# An antibody Fv on the helical face of DOPA 4,5-dioxygenase

The surface covered by this antibody lay mainly on two helices of DOPA 4,5-dioxygenase from Pseudomonadota, with a neighbouring strand and loops at its rim. It combined nonpolar side chains with acidic and basic ones.

Target sequence: MQTFHGHIYFLENEIDRAAIIRENIAKAFPQLTYVGRLIAKPVGPHSKPMFEIHIPASEIEKITPVLDEMRQGLSVLIHPVQENELEAHTVGSRWLGEALPLDLKALTKT

Starting Fv: VH: QVQLVQSGAEVKKPGASVKVSCKAFGYIFTHYMMHWVRQAPGQGLEWVGWILIIVGMTNYAQKFQGRVTMTRDTSISTAYMELSRLRSDDTAVYYCARRQPYEPGLLIWGQGTMVTVSS VL: DIQMTQSPSSVSASVGDRVTIACRASESVRKLLNWYQQRPGKAPQLLIYAASKLESGVPSRFSGSGSGTDFTLTINSLQPEDFATYYCQQSLGYPYTFGGGTKLEIK

The two are predicted to dock like this:
Amino acid sequence: MQTFHGHIYFLENEIDRAAIIRENIAKAFPQLTYVGRLIAKPVGPHSKPMFEIHIPASEIEKITPVLDEMRQGLSVLIHPVQENELEAHTVGSRWLGEALPLDLKALTKT
Amino acid sequence: QVQLVQSGAEVKKPGASVKVSCKAFGYIFTHYMMHWVRQAPGQGLEWVGWILIIVGMTNYAQKFQGRVTMTRDTSISTAYMELSRLRSDDTAVYYCARRQPYEPGLLIWGQGTMVTVSS
Amino acid sequence: DIQMTQSPSSVSASVGDRVTIACRASESVRKLLNWYQQRPGKAPQLLIYAASKLESGVPSRFSGSGSGTDFTLTINSLQPEDFATYYCQQSLGYPYTFGGGTKLEIK
Repeated sequence: MQTFHGHIYFLENEIDRAAIIRENIAKAFPQLTYVGRLIAKPVGPHSKPMFEIHIPASEIEKITPVLDEMRQGLSVLIHPVQENELEAHTVGSRWLGEALPLDLKALTKT
Repeated sequence: QVQLVQSGAEVKKPGASVKVSCKAFGYIFTHYMMHWVRQAPGQGLEWVGWILIIVGMTNYAQKFQGRVTMTRDTSISTAYMELSRLRSDDTAVYYCARRQPYEPGLLIWGQGTMVTVSS
Repeated sequence: DIQMTQSPSSVSASVGDRVTIACRASESVRKLLNWYQQRPGKAPQLLIYAASKLESGVPSRFSGSGSGTDFTLTINSLQPEDFATYYCQQSLGYPYTFGGGTKLEIK
């Protein structure tokens, strides 16, 4: 059924550390259906650089605690993939670490 | 109750190896890393490395690279740290430790294993 | 590696005193700074995490503050059971690194 997205945020001066974290996540969880490239500029609702991972719903409870440890202080947003993206990124979401502001207008445009 | 129970004290000669075990109770072993920290007598704390239990991936402090091997056996919820080519300055208490969920900090510590290296 | 400098290395104080221990990082660790108490012959125990958050069961006379590079542990109204060594530790990056420790002795 369901997939969750994880977004791991970093600052421009943290890009090397973020790359190592991404590599470690990909290696640790070969069952992830997607581990995206580092996106060094804000895109969509994401106000900071980030990379995205796709987590099968059957794996979320197993992966989340380990991801919390592997993020090394970087903020992580975990949200369900659903038609109502605003709801998914607000009430349906979970933060590991510091919650960051999102550009919610990007989620409500037609 | 969450706890970590370590193997007993070891006395070794220089050049030997030691393998310390750490058995986990009361939590899902594969959901965490295991950290190893040592403390020489009268000295401070020194991080040795971690092992990511679910897949066995490791990260070692540079000074131990090439001499330390961390492993685990998930069937008995036990982590291991092996240190080879022992020197007298490896004499220390070796601790296993686990982070608290969702927040920083090593919350759960084993009781420590004294490793003495002497000629 | 991120160097952690802790001061003083030891302090002698009386029951009821206020004690302050400083910890400085060689580069910003944001708020990822933890404090441990270690009694003789025992494993360290987490007191404070994320610079200022008290671990469950820690008495409110303990407090932590700071961010970036400069951090402080404060013990208000020192009690006999607070006789121990205290360590700061950064958890931003690997290797995790600890301060050199502060031994608190009660006069």

All structures were modelled, and every verdict on binding was a prediction drawn from them, not a measurement. The prefixes H: and L: mark the antibody's heavy and light chains, and target residues carry none. Numbering runs sequentially along each chain. Each mutant was made from, and compared with, the best design so far, called the template.

## Glycine in place of H:Thr30

Glycine in place of H:Thr30 was probably neutral for predicted binding. Both residues only grazed Val66 from CDR-H1, so the threonine apparently had little to lose. The template was kept.

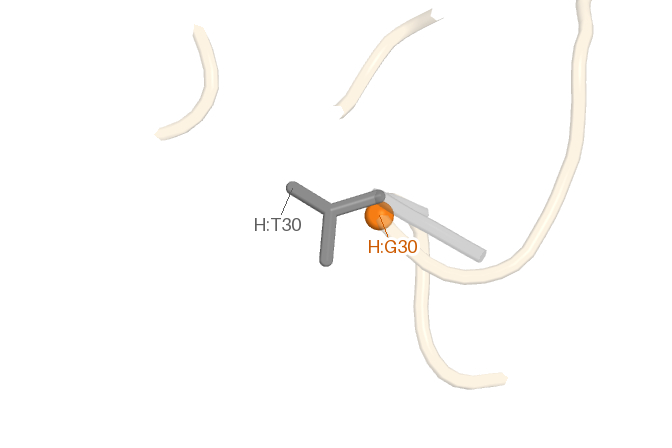
Glycine (orange) in place of H:Thr30 (gray), with no target residue, elsewhere blue, near enough to draw. Only one of the repeated predictions is pictured each time, with dashes for its possible hydrogen bonds; only those that persist from model to model count as bonds in the text.

## Serine in place of H:Arg99

With serine in place of H:Arg99, predicted binding worsened sharply. This CDR-H3 arginine had lain against Asp68 and Glu69, forming a salt bridge with the former. The mutant could not be placed reliably, plausibly because serine lacked both the reach and the charge.

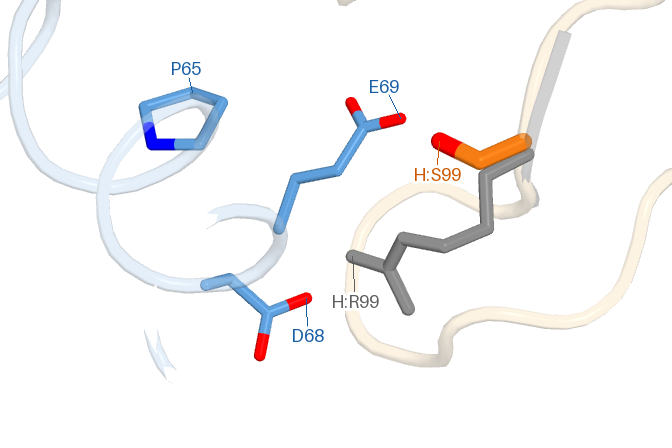
Serine in place of H:Arg99, overlaid on the template pose near Pro65, Asp68 and Glu69.

## Serine in place of H:Glu103, phenylalanine in place of L:Leu32

Serine at H:103 with phenylalanine at L:32 was expected to bind far more loosely than the template. The glutamate had only brushed Asp68, and the leucine Gln72 and Gly73. Such slight contacts did not explain the loss, and no dependable pose emerged. Neither mutation could be singled out.

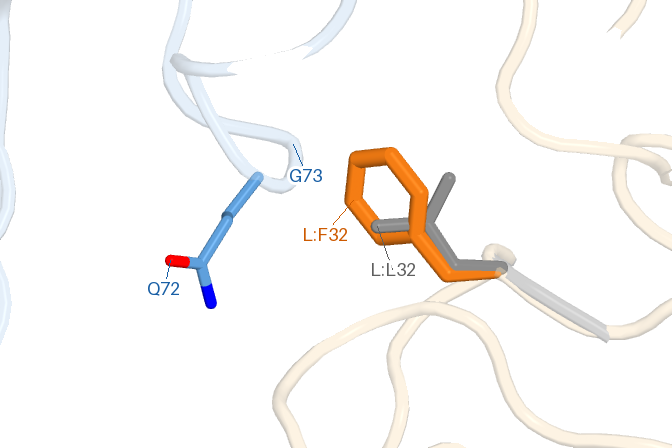
Phenylalanine in place of L:Leu32, overlaid on the template pose near Gln72 and Gly73.

## Histidine in place of H:Met33

Computed affinity decreased with histidine in place of H:Met33. The methionine had rested on Glu69 and Met70, its backbone hydrogen-bonded to Glu69. A rigid ring may have fitted less well than a flexible chain, though the mutant's position was uncertain.

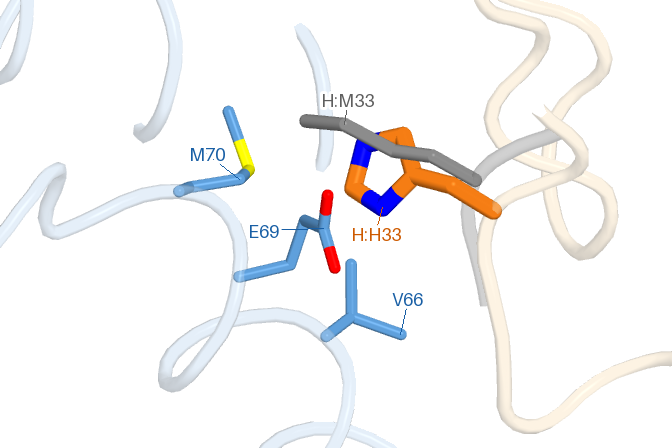
Histidine in place of H:Met33, beside Val66, Glu69 and Met70.

## Leucine in place of H:Met57

In the model, leucine in place of H:Met57 strengthened the interface. This CDR-H2 position kept its contacts with Asn24 and Lys27 and gave up Ala28, while H:Tyr102 gained contact with Pro65. The shorter, less flexible leucine perhaps settled more easily against the helix. This mutant became the template.

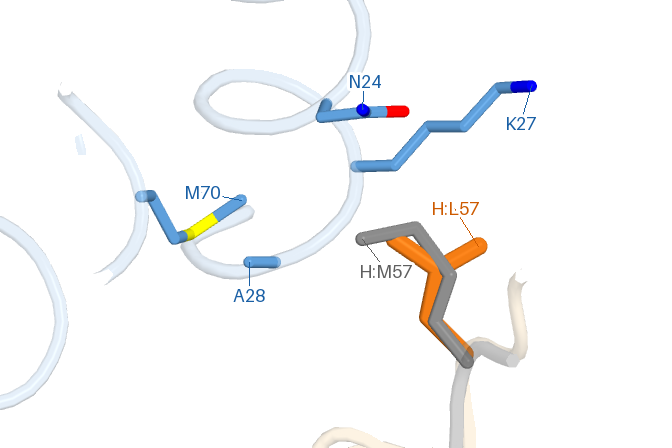
Leucine in place of H:Met57, beside Asn24, Lys27, Ala28 and Met70.

## Tryptophan in place of L:Arg30, arginine in place of L:Leu92

Tryptophan at L:30 with arginine at L:92 was predicted to make a much worse binder. L:Arg30, although near the like charge of Arg17, had formed a salt bridge with Glu14 and a hydrogen bond to the Gly73 backbone. L:Leu92 had leaned on Arg17 and bonded to Gln72 through its own backbone. Losing the salt bridge or setting a new positive charge against Arg17 could each have hurt, but no reliable structure showed which.

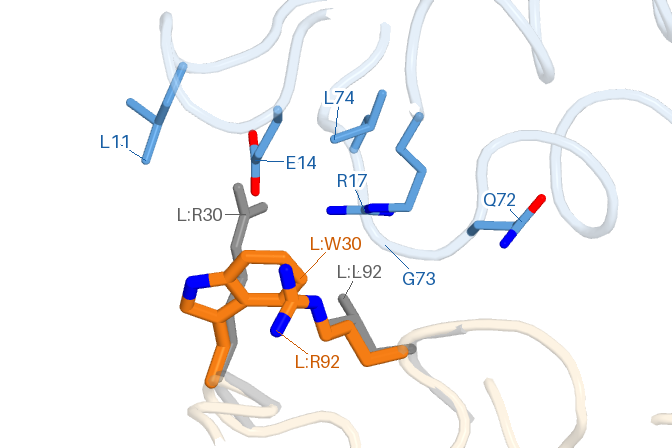
Tryptophan at L:30 and arginine at L:92, overlaid on the template pose near Glu14, Arg17, Gln72 and Gly73.

## Valine in place of H:Thr30

With valine in place of H:Thr30, modelled binding worsened. Valine skimmed Val66 just as threonine and glycine had, so the local contact offered no explanation. H:Tyr102, however, lost its packing against Pro65 and Arg94, suggesting an indirect effect.

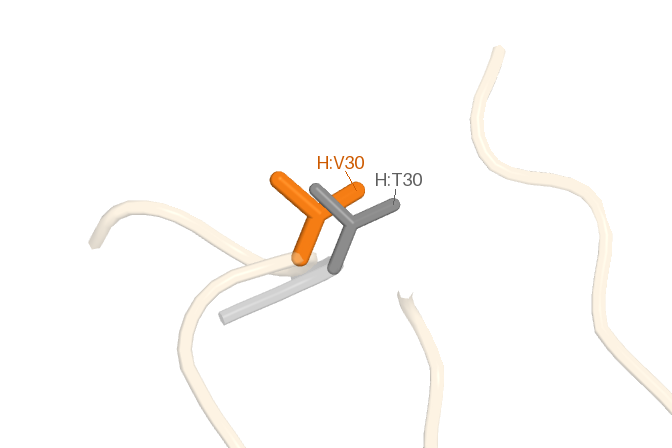
Valine in place of H:Thr30, with no target residue near enough to draw.

## Aspartate in place of H:Glu103

The mutant with aspartate in place of H:Glu103 was expected to bind far more loosely than the template, and its pose was unresolved. The charge was unchanged, and the glutamate's marginal contact with Asp68 did not account for the result. Side-chain length may have mattered to the shape of CDR-H3.

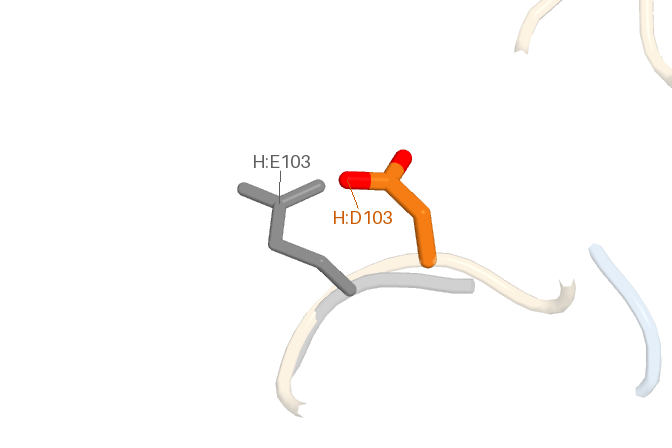
Aspartate in place of H:Glu103, with no target residue within drawing range.

## Phenylalanine in place of L:Tyr94

Predicted affinity was maintained with phenylalanine in place of L:Tyr94. Either ring lay against Gln72 from CDR-L3, implying that the hydroxyl added little. The template retained tyrosine.

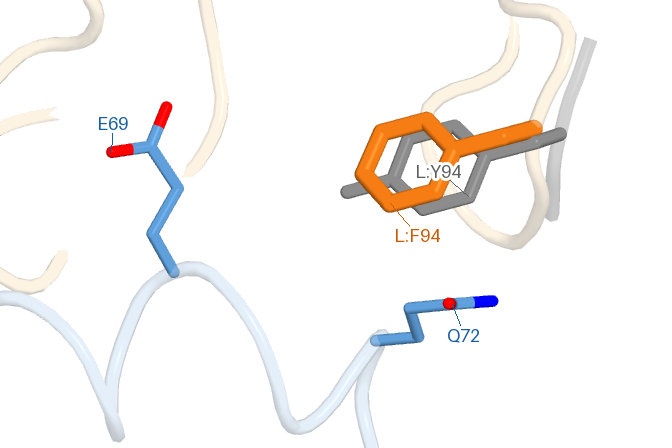
Phenylalanine in place of L:Tyr94, beside Glu69 and Gln72.

## Phenylalanine in place of both H:Leu57 and L:Tyr94

Phenylalanine at both H:57 and L:94 greatly weakened the modelled interface, leaving no trustworthy pose. The light-chain mutation beside Gln72 had been neutral alone, so suspicion fell on H:57. A ring was probably too bulky where leucine had met Asn24 and Lys27.

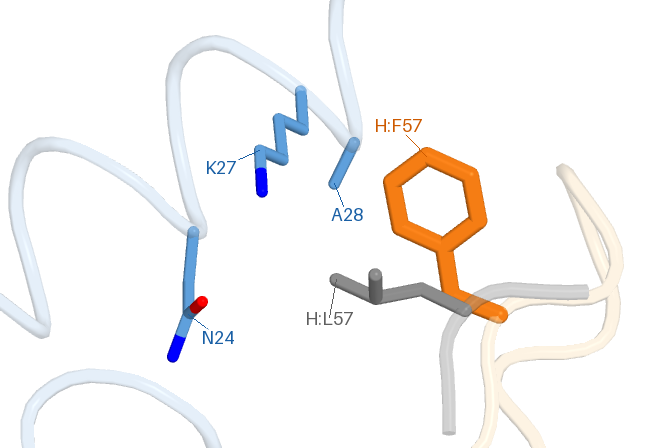
Phenylalanine in place of H:Leu57, beside Asn24, Lys27 and Ala28.

## Tryptophan in place of H:His31, isoleucine in place of H:Val55

Tryptophan at H:31 with isoleucine at H:55 was predicted to make a better binder. Histidine had touched Lys62, whereas tryptophan also covered Pro65. Valine had touched Ala28, whereas isoleucine also reached Lys27.

Elsewhere, H:Tyr32 met Glu69, H:Ile54 met Val66, and H:Arg99 added a salt bridge to Glu69. In exchange, H:His35 lost its hydrogen bond to Glu69, H:Met33 left Met70, and H:Leu52 left Ala28. The larger side chains plausibly buried more nonpolar surface, although their contributions could not be separated. Both entered the template.

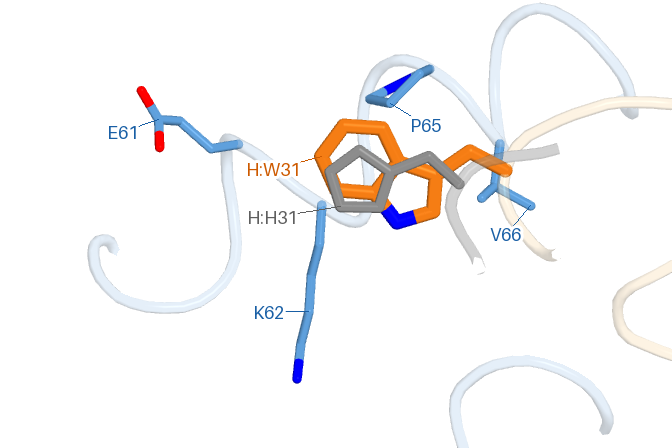
Tryptophan in place of H:His31, beside Glu61, Lys62, Pro65 and Val66.

## Lysine in place of H:Trp31

With lysine in place of H:Trp31, computed binding deteriorated severely, and the Fv found no convincing position. Lysine offered no flat face to lay over Pro65, and its charge may have been repelled by Lys62.

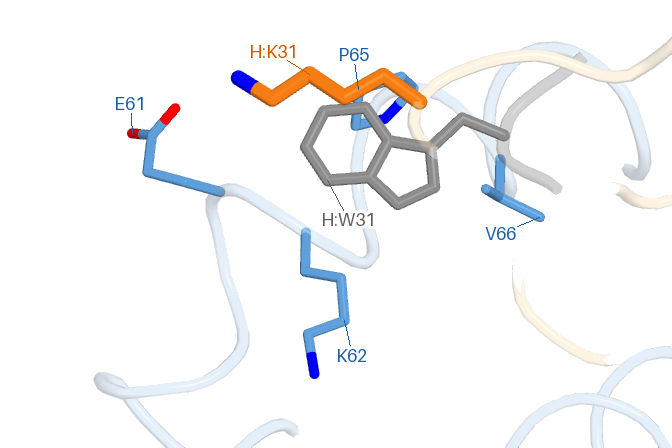
Lysine in place of H:Trp31, beside Glu61, Lys62, Pro65 and Val66.

## Histidine in place of H:Arg99

Histidine in place of H:Arg99 was expected to leave binding far looser than the template's. Arginine by then bridged both Asp68 and Glu69. The mutant's pose was uncertain, but a shorter, mostly uncharged histidine seemed unlikely to sustain those ion pairs.

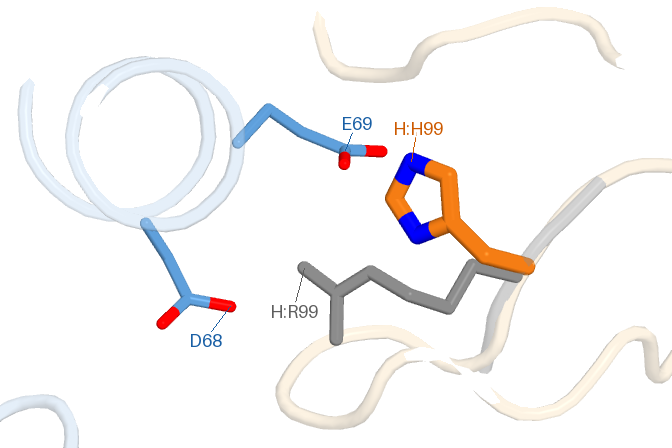
Histidine in place of H:Arg99, overlaid on the template pose near Asp68 and Glu69.

## Tryptophan in place of H:Ile55

Predicted affinity fell steeply with tryptophan in place of H:Ile55, and no secure placement was found. Isoleucine had fitted against Lys27 and Ala28, where an indole presumably exceeded the available room.

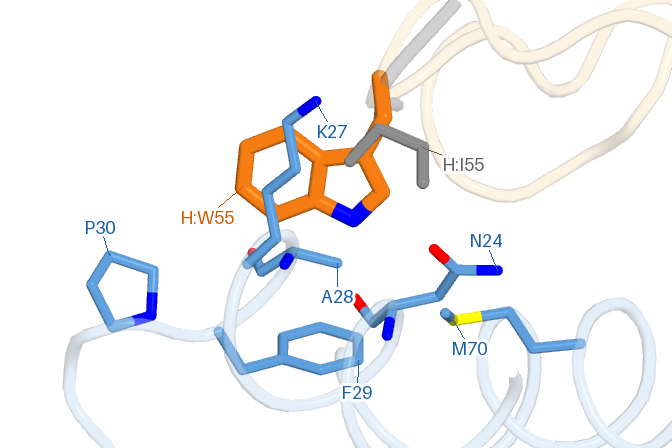
Tryptophan in place of H:Ile55, overlaid on the template pose near Asn24, Lys27, Ala28 and Phe29.

## Valine in place of H:Ile54, glutamate in place of H:Tyr102

In the model, valine at H:54 with glutamate at H:102 weakened the interface drastically and left the pose in doubt. The isoleucine had contacted Phe29 and Val66. The tyrosine had spanned Pro65, Asp68, Arg94 and Leu96, its backbone hydrogen-bonded to Asp68. Trading that ring for a negative charge beside Asp68 was a plausible cause, but shortening H:54 may also have contributed.

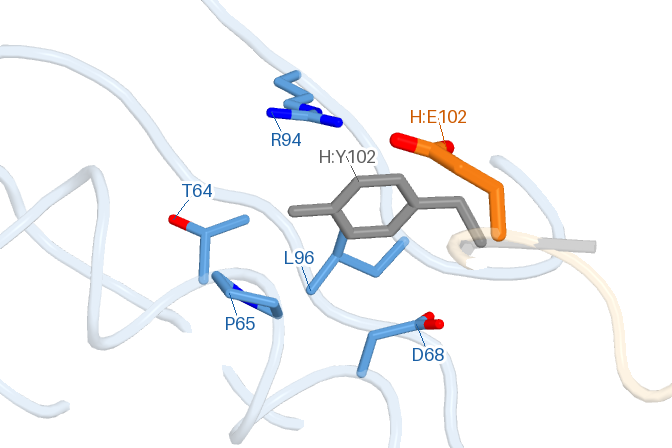
Glutamate in place of H:Tyr102, overlaid on the template pose near Thr64, Pro65, Asp68, Arg94 and Leu96.

## Lysine in place of H:Met33

Lysine in place of H:Met33 was predicted to give a better binder. Both residues lay against Glu69, but whereas methionine had hydrogen-bonded through its own backbone, lysine bonded to the backbone of Glu69. H:Tyr102 lost its backbone bond to Asp68. Unlike histidine, lysine preserved a long, flexible chain, and its charge may have suited the acidic surroundings even without a salt bridge. It was carried into the template.

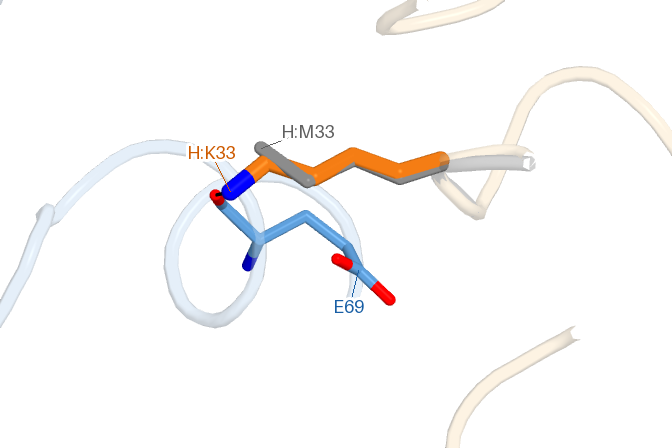
Lysine in place of H:Met33, beside Glu69.

## Alanine in place of H:Arg99

With alanine in place of H:Arg99, predicted binding worsened greatly, and the complex could not be modelled with confidence. A methyl group could not pair with Asp68 or Glu69, and H:Lys33 evidently did not compensate.

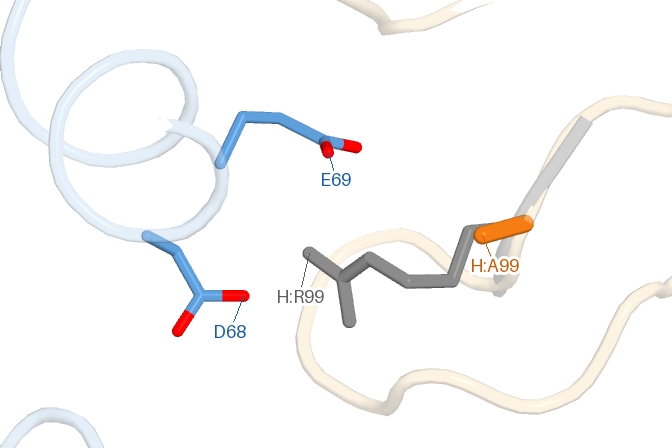
Alanine in place of H:Arg99, overlaid on the template pose near Asp68 and Glu69.

## The resulting design and the target's preferences

The best design carried H:Trp31, H:Lys33, H:Ile55 and H:Leu57, with the light chain unchanged. It was predicted to bind far better than the starting Fv, through a confidently modelled interface.

Final Fv: VH: QVQLVQSGAEVKKPGASVKVSCKAFGYIFTWYKMHWVRQAPGQGLEWVGWILIIIGLTNYAQKFQGRVTMTRDTSISTAYMELSRLRSDDTAVYYCARRQPYEPGLLIWGQGTMVTVSS VL: DIQMTQSPSSVSASVGDRVTIACRASESVRKLLNWYQQRPGKAPQLLIYAASKLESGVPSRFSGSGSGTDFTLTINSLQPEDFATYYCQQSLGYPYTFGGGTKLEIK

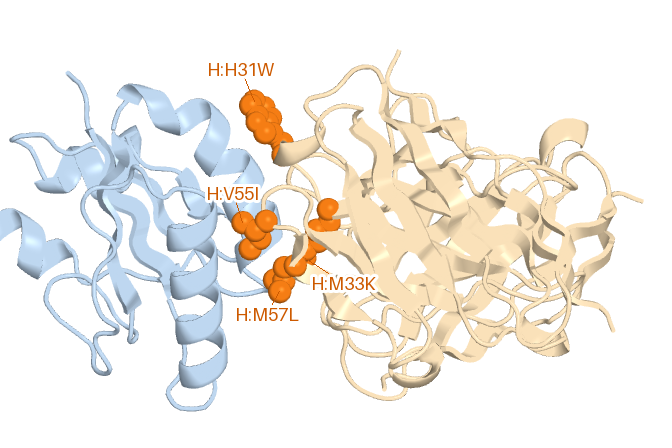
The final complex, with the target pale blue, the Fv pale orange and the side chains that differ from the start as orange spheres.

The predictions favored long, positive side chains facing Asp68 and Glu69: arginine at H:99 for the salt bridges and lysine at H:33, with H:Tyr32 packing alongside. They favored aromatic faces around Pro65, where H:Trp31 extended from Glu61 to Val66 and H:Tyr102 reached across to Arg94 and Leu96. In CDR-H2 they favored medium-sized aliphatic residues: H:Leu52 on Met70, H:Ile54 on Ala28, Phe29 and Val66, and H:Ile55 on Asn24, Lys27 and Ala28. Leucine was preferred at H:57, although it was no longer a main contact in the final model.

The changes to avoid, by the same predictions, were shorter residues at H:99, lysine at H:31, histidine at H:33, and large rings at H:55 and probably H:57. H:Thr30 and H:Glu103 also called for caution: they scarcely met the target, yet even the conservative changes to valine and aspartate, respectively, lowered predicted binding.